# Editing a minibinder against a fish CARD domain-containing protein

The target is a CARD domain-containing protein from Percomorphaceae, and the sequence used may be just one of its domains.

Target sequence: MFDMKGEGDLKKARSGFVGGISEPVVKSLLDKLLEKKVITDSERESVDTKQNREDKARLVIDTVRKKGEAASSDMIEVLCELDPSLCEHLGLE

Starting minibinder, 84 residues: SNPLQELVERVMERELTKVSKKMPVKKLEVRRLYTSVLYYMTDPKRGEDIAAEFFGTLSPEQAEAFRGVWEITVAAVDEYRAQQ

This is the structural model for those sequences.
Amino acid sequence: MFDMKGEGDLKKARSGFVGGISEPVVKSLLDKLLEKKVITDSERESVDTKQNREDKARLVIDTVRKKGEAASSDMIEVLCELDPSLCEHLGLE
Amino acid sequence: SNPLQELVERVMERELTKVSKKMPVKKLEVRRLYTSVLYYMTDPKRGEDIAAEFFGTLSPEQAEAFRGVWEITVAAVDEYRAQQ
């Protein structure tokens, strides 16, 4: 059985993602998600208003998961490109 | 819950099982293929473009195999919609 569901994988990975992602990688992730049109300018701005890394990470993963399976899969792809070690640690690869 | 999405998943599982007997099938590849079909369901042009981009990252042998899965799956989507 093939695991097709990236939203479910992000749900499971949420705690580890929030705890493990660095601020430079969050910034790069947001840049890529905006470029791919996974998130809007308004959503990027909302994340940018958060005061710390963890709240930025919480908002971006929750925003992407709410957009559905395609957005979730795109985020996983980008994350594994930007931070392969974290991606592997979270079981996303 | 969504019968069309469930159809896509069943068709893809069947066809990817055949491919996995011939070559490795990675989790990321399955997700990228599935995502391209999901986009196809709402915007066929976008789904096609995403799929073509993905196939362009693969070896010729991999691209041929995954393109086959994609084509069979989107044909099932088209047939489903023709029946309402």

The site on the target includes the N-terminal loop (Met1, Phe2, Met4, Lys5), an acidic helical stretch from Glu69 to Glu81, Lys36 to Val38, and the C-terminal Leu92 and Glu93. The starting binder meets it mainly through helices 1 and 2.

All structures and outcomes here come from computational prediction, not measurement. Each step edits the baseline, the best design so far, and is compared with it.

## Step 1: E13I

E13I, in binder helix 1, leaves the modelled interface about as good as before. The glutamate rests against target Met1 and Phe2 and hydrogen-bonds to their backbone. Isoleucine cannot make those bonds but touches target Met1 and Met4, so nonpolar contact may offset the loss. The edit is not kept.

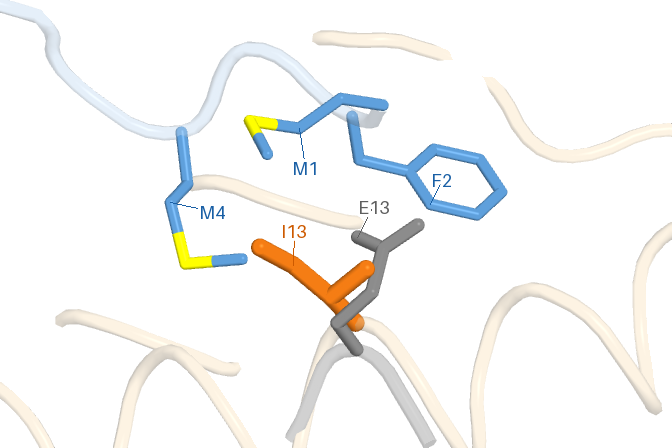
E13I beside target Met1, Phe2 and Met4, with the old side chain gray, the new one orange and target residues blue. Dashes in these pictures mark polar contacts in a single prediction; the text follows the consensus of the predictions, so the two can differ.

## Step 2: M12L and Y39F

M12L in helix 1 and Y39F in helix 2 give a poorer predicted binder, and are dropped. In the baseline, binder Met12 touches target Met4, while binder Tyr39 lies against target Ala70 and hydrogen-bonds to Asp74. Phenylalanine lacks the hydroxyl for that bond, a plausible cost, but the variant has no reliable pose and either edit could be responsible.

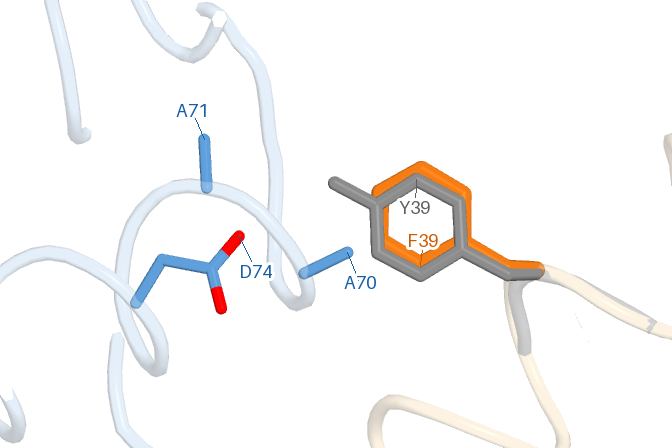
Y39F laid onto the earlier pose, with target Ala70, Ala71 and Asp74.

## Step 3: L38I

L38I in helix 2 makes little difference to predicted binding. The side chain's contact moves from target Glu69 to the neighbouring Ala70, apparently an even trade between two aliphatic residues of equal size. The baseline keeps leucine.

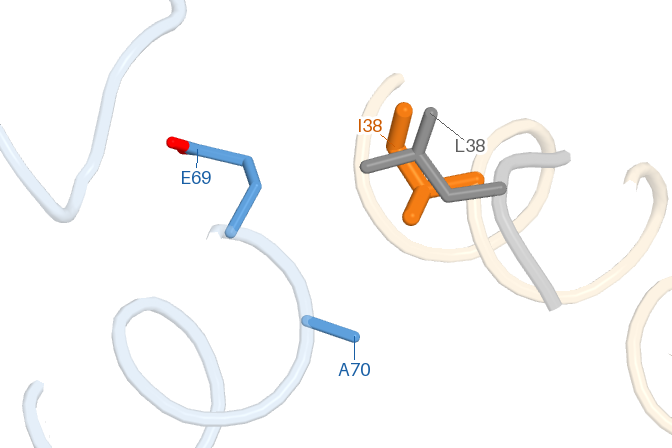
L38I with target Glu69 and Ala70.

## Step 4: E13N and Y34E

With E13N in helix 1 and Y34E in helix 2, the modelled interface improves, and both edits enter the baseline. The shorter binder Asn13 still touches target Met1 and Phe2 and bonds to the Phe2 backbone. Binder Glu34 keeps the tyrosine's contact with target Met4 but not with Glu69.

The pose also shifts. Binder Val8 replaces Met12 against target Met4, binder Leu28 reaches target Glu81, and binder Ser20 leaves target Phe2. Binder Glu9 loses its salt bridge to target Lys5 and nears the like-charged Asp3. These mixed changes do not clearly explain the gain.

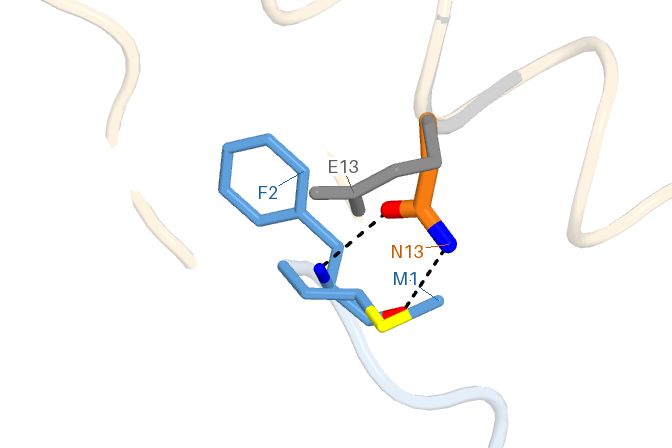
E13N with target Met1 and Phe2, the old binder laid onto the new pose.

## Step 5: N13Q and R46D

N13Q, together with R46D in helix 3, is predicted to destabilize the complex severely. In the baseline, binder Asn13 bonds to the backbone of target Phe2, and binder Arg46 to that of target Lys36 and Lys37. Glutamine may be too long, and aspartate cannot donate hydrogen bonds as arginine does. The variant cannot be placed with confidence, and neither edit is kept.

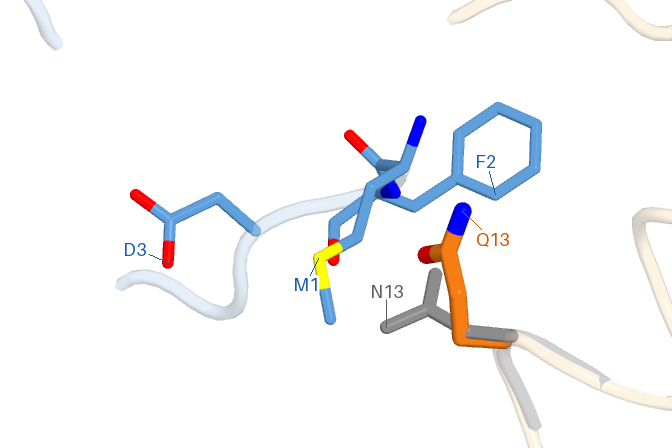
N13Q laid onto the earlier pose, with target Met1, Phe2 and Asp3.

## Step 6: T35R and Y39R

T35R and Y39R, both in helix 2, are expected to make a far weaker binder, so the baseline stands. Binder Thr35 hydrogen-bonds to target Ser73 and Glu77, and binder Tyr39 to target Asp74. Arginines might seem suited to this acidic surface, yet no dependable pose emerges. Fit probably matters more than charge here.

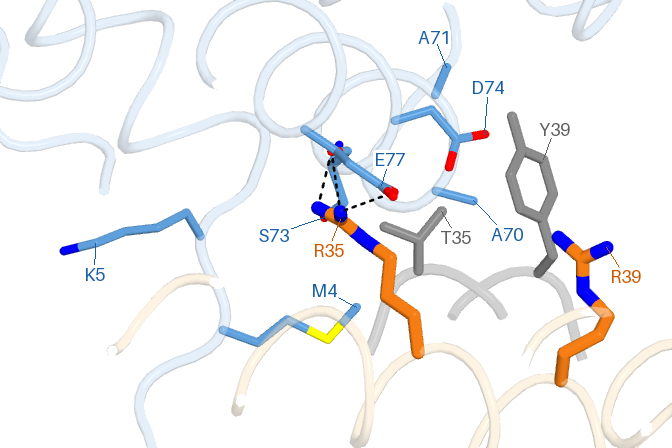
T35R and Y39R with target residues including Ala70, Ser73, Asp74 and Glu77.

## Step 7: K27N

K27N, near the start of helix 2, yields a better predicted binder and is carried forward. The lysine only grazes target Glu93, whereas asparagine settles against it. A compact polar group may sit more easily beside the target's C-terminus than a long, flexible one, though the change in contacts is modest.

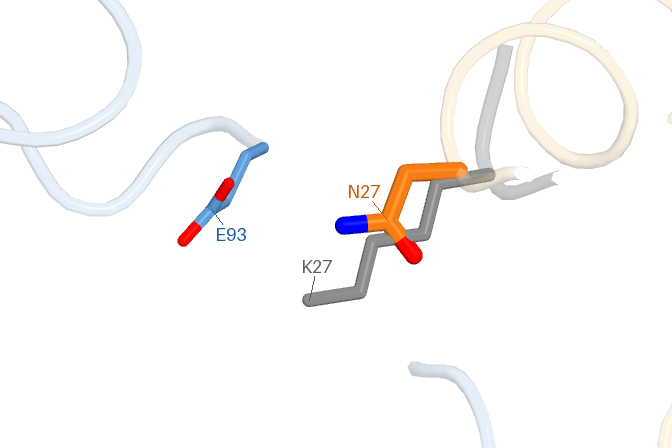
K27N with target Glu93.

## Step 8: E34D and Y39N

The modelled interface deteriorates sharply with E34D and Y39N, and both are discarded. Binder Glu34 touches target Met4 and bonds to the Lys5 backbone, while binder Tyr39 covers target Ala70 and Asp74 and bonds to the latter. Both replacements are shorter and may fail to reach these partners, but there is no trustworthy pose to confirm it.

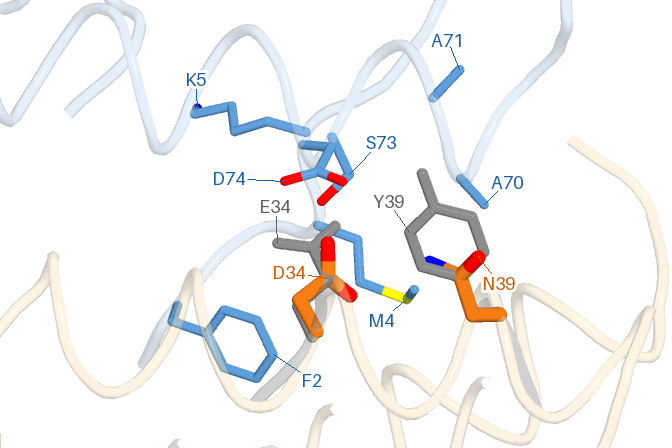
E34D and Y39N laid onto the earlier pose, near target Met4, Lys5, Ala70 and Asp74.

## Step 9: R31K

R31K in helix 2 gives a much poorer predicted binder. In the baseline, binder Arg31 bonds to the backbone of target Asp3 and lies against Lys5 and Glu77; with lysine, the pose becomes uncertain. Since the charge is unchanged, the position probably needs the reach and multiple hydrogen-bond donors of the flat guanidinium group. Arginine stays.

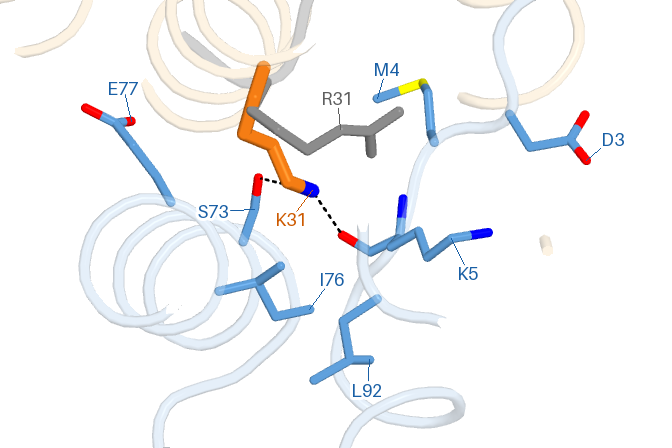
R31K with target residues including Asp3, Lys5, Ile76, Glu77 and Leu92.

## Step 10: N13K and E34Y

N13K and E34Y are predicted to destabilize the complex greatly, and are not kept. Binder Lys13 gives up target Met1 and Phe2 for Met4, and binder Tyr34 touches target Met4 and Glu69 without the bond to the Lys5 backbone. The pose shifts, restoring several starting contacts but parting binder Asn27 from target Glu93. The starting design accommodates this tyrosine, which casts suspicion on the lysine without isolating it.

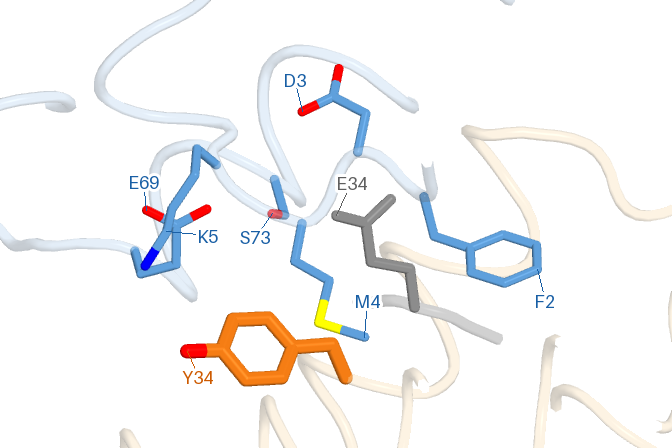
E34Y with target residues including Met4, Lys5 and Glu69.

## Step 11: L28M and E34F

L28M and E34F, both in helix 2, are expected to make a stronger binder, which becomes the baseline. Binder Met28 touches target Glu77, Cys80 and Glu81, where leucine reaches only Glu81. Binder Phe34 loses the bond to the target Lys5 backbone but stays on Met4.

Binder Met12 and Val30 now meet target Met4 as binder Val8 leaves it, and binder Arg31 gains target Ile76. Binder Glu9 moves away from target Asp3, while binder Asn27 loses target Glu93. A fuller nonpolar enclosure of target Met4 may help, but neither edit can be credited alone.

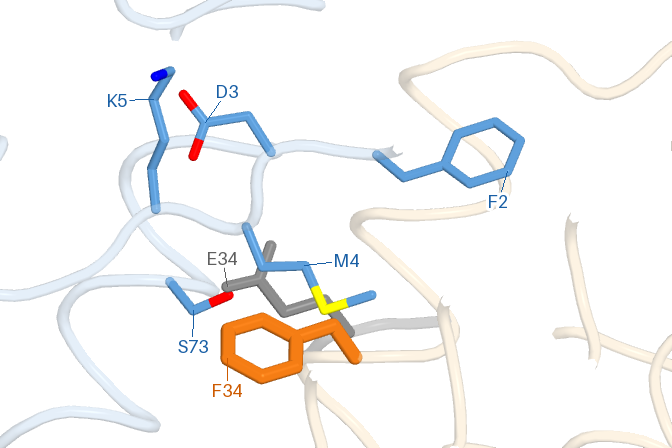
E34F with target residues including Phe2, Met4 and Lys5.

## Step 12: N13Q and R46F

Pairing N13Q with R46F produces a far poorer predicted binder, leaving the baseline unchanged. Phenylalanine cannot reproduce the arginine's bonds to the backbone of target Lys36 and Lys37, and glutamine may misplace the amide that bonds to target Phe2. No reliable pose is found. Step 5 also combines this glutamine with loss of the arginine, so the two causes remain entangled.

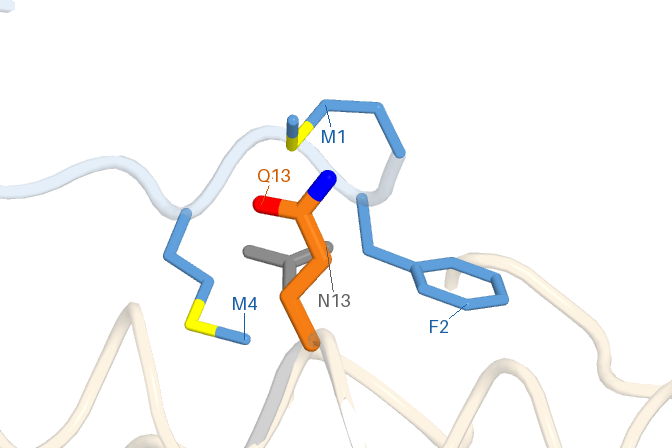
N13Q laid onto the earlier pose, with target Met1, Phe2 and Met4.

## Step 13: T35R

With T35R alone, the modelled interface deteriorates severely, and threonine stays. Binder Thr35 bonds to target Ser73 and rests on Asp74, whereas the arginine variant has no well-defined pose. This close approach of two helices probably lacks room for a long side chain. The edit could account for step 6 by itself, leaving the effect of Y39R unknown.

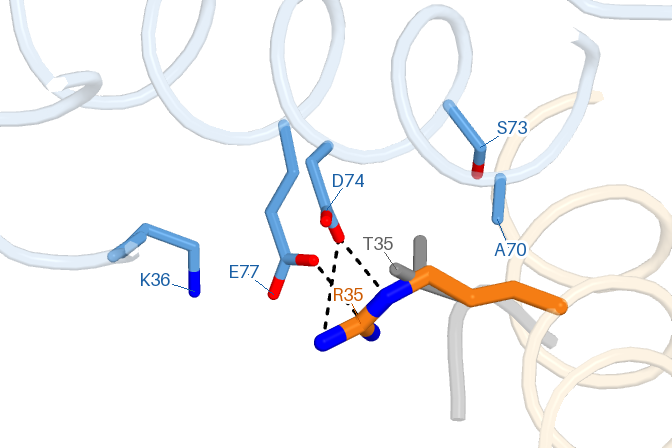
T35R with target Lys36, Ala70, Ser73, Asp74 and Glu77.

## Step 14: Q5K and F34Y

Q5K in helix 1 and F34Y in helix 2 are predicted to stabilize the complex, and both join the baseline. Binder Lys5 keeps the glutamine's contact with target Glu69 and adds a salt bridge to it. Binder Tyr34 sits on target Met4 as phenylalanine does, and binder Arg32 gains a salt bridge to target Glu81. Better charge pairing is a likely reason, although the edits are not tested separately.

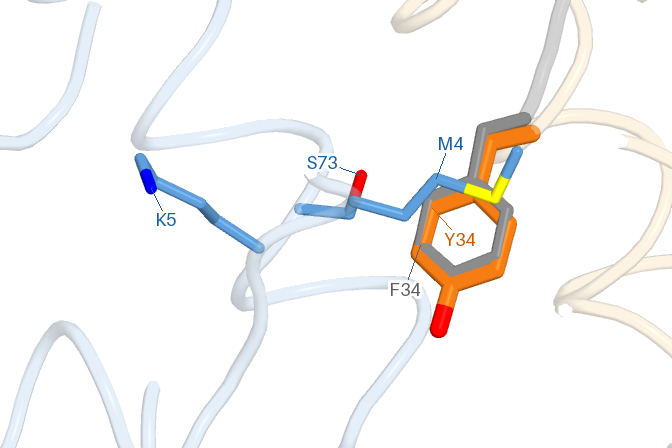
F34Y with target Met4, Lys5 and Ser73.

## Step 15: L16W

L16W in helix 1 is expected to give a weaker binder, and is dropped. Both side chains touch target Phe2, but with tryptophan present, binder Asn13 no longer packs against that residue. The bulky indole may disturb the fit of its neighbour one helical turn away.

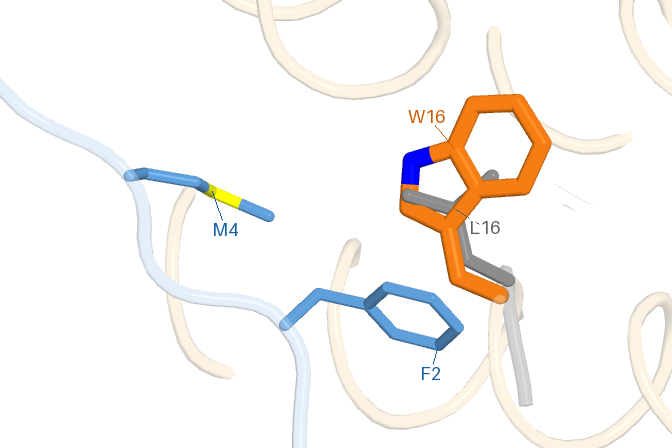
L16W with target Phe2 and Met4.

## Step 16: L38K

L38K makes a much poorer predicted binder. Binder Leu38 lies across target Glu69 and Ala70, and the lysine variant cannot be reliably positioned despite the nearby acid. Given that isoleucine is tolerated in step 3, this position seems to need nonpolar packing. Leucine remains.

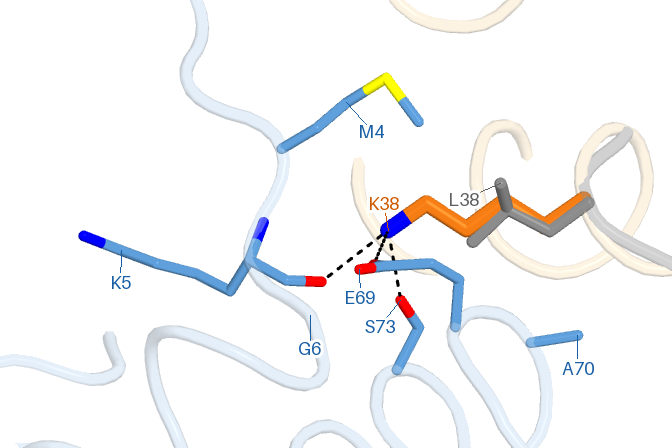
L38K with target residues including Met4, Glu69, Ala70 and Ser73.

## Step 17: N13Y and R31W

N13Y and R31W are predicted to destabilize the complex heavily, and neither is adopted. Binder Asn13 bonds to the target Phe2 backbone, while binder Arg31 now lies on target Ile76 and Glu77 and bonds to the Leu92 backbone. Large rings may fit neither place, though the variant's pose is too uncertain to tell. Step 9 suggests that losing the arginine could be enough.

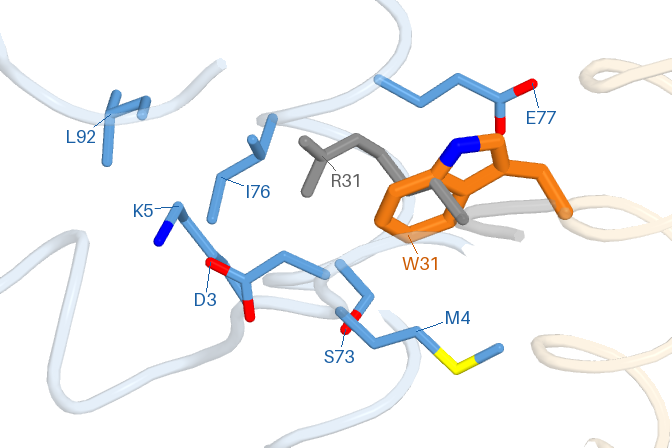
R31W with target residues including Ile76, Glu77 and Leu92.

## Step 18: K5Y and Y39Q

Under K5Y and Y39Q the modelled interface deteriorates greatly, so the baseline holds. Binder Tyr5 touches target Glu69 without a salt bridge, and binder Gln39 only brushes target Asp74, losing the hydrogen bond and the Ala70 contact. Binder Arg32 also loses its bridge to target Glu81, and binder Arg46 its bond to target Lys37. New contacts, including a hydrogen bond from binder Tyr34 to target Glu69, apparently fail to compensate.

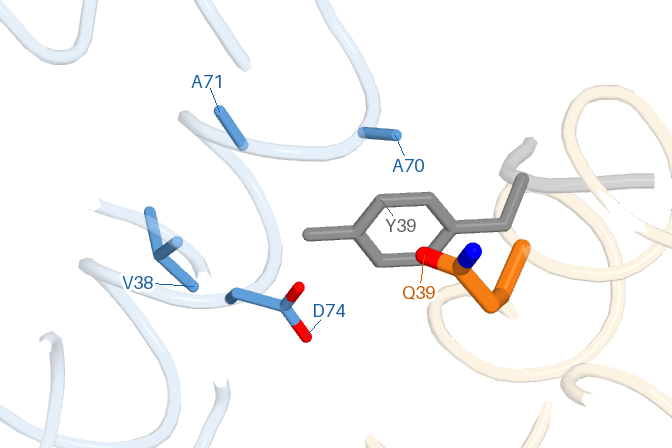
Y39Q with target Val38, Ala70, Ala71 and Asp74.

## Step 19: V30M and R46Y

V30M in helix 2 and R46Y in helix 3 are expected to make a far weaker binder, and are set aside. Binder Val30 fits against target Phe2 and Met4, where methionine may be too long. Tyrosine is unlikely to replace the arginine's bonds to the backbone of target Lys36 and Lys37. Without a dependable pose or single edits, either explanation remains possible.

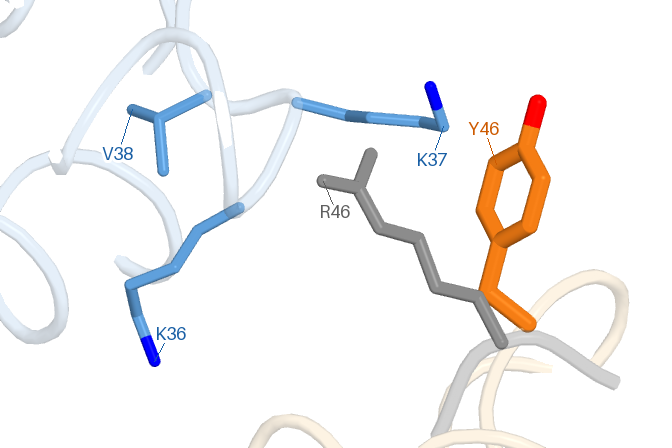
R46Y laid onto the earlier pose, with target Lys36, Lys37 and Val38.

## The final design: Q5K, E13N, K27N and L28M

The best design is the baseline from step 14, a far better predicted binder than the start, with a confidently modelled interface. It carries four net edits, since binder position 34 returns to tyrosine.

Final sequence: SNPLKELVERVMNRELTKVSKKMPVKNMEVRRLYTSVLYYMTDPKRGEDIAAEFFGTLSPEQAEAFRGVWEITVAAVDEYRAQQ

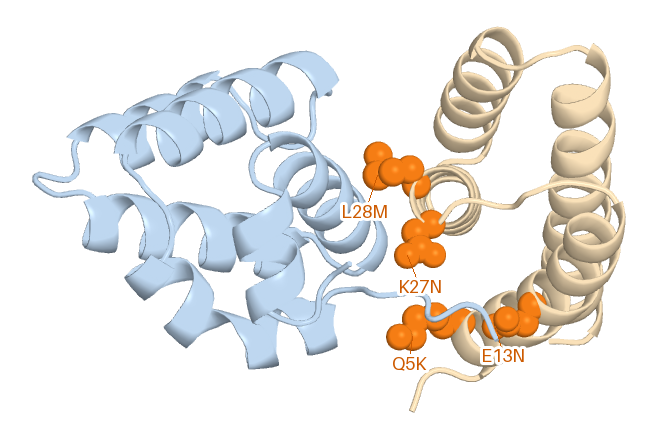
The final complex, with the target pale blue, the binder pale orange and side chains that differ from the start as orange spheres.

## What this target wants from a binder

At the target's N-terminal loop, the predictions favor moderately sized nonpolar side chains: binder Leu16, Val25 and Val30 around target Phe2, and binder Met12, Val30 and an aromatic residue 34 around target Met4. Binder Asn13 adds a backbone hydrogen bond, though its benefit is never isolated.

Along the acidic helix, they favor arginine at binder position 31, a small hydrogen-bonding threonine at 35 and an aliphatic residue at 38, each supported by single edits. Paired edits suggest keeping binder Met28, Tyr39 and Arg46 as well. Binder Lys5 and Arg32 supply salt bridges to the target's glutamates, and asparagine is preferred to lysine at binder position 27.

The predictions disfavor tryptophan at binder position 16, lysine at 31 or 38, and arginine at 35. Positive charge appears to suit this acidic site only where it preserves the existing packing and hydrogen bonds.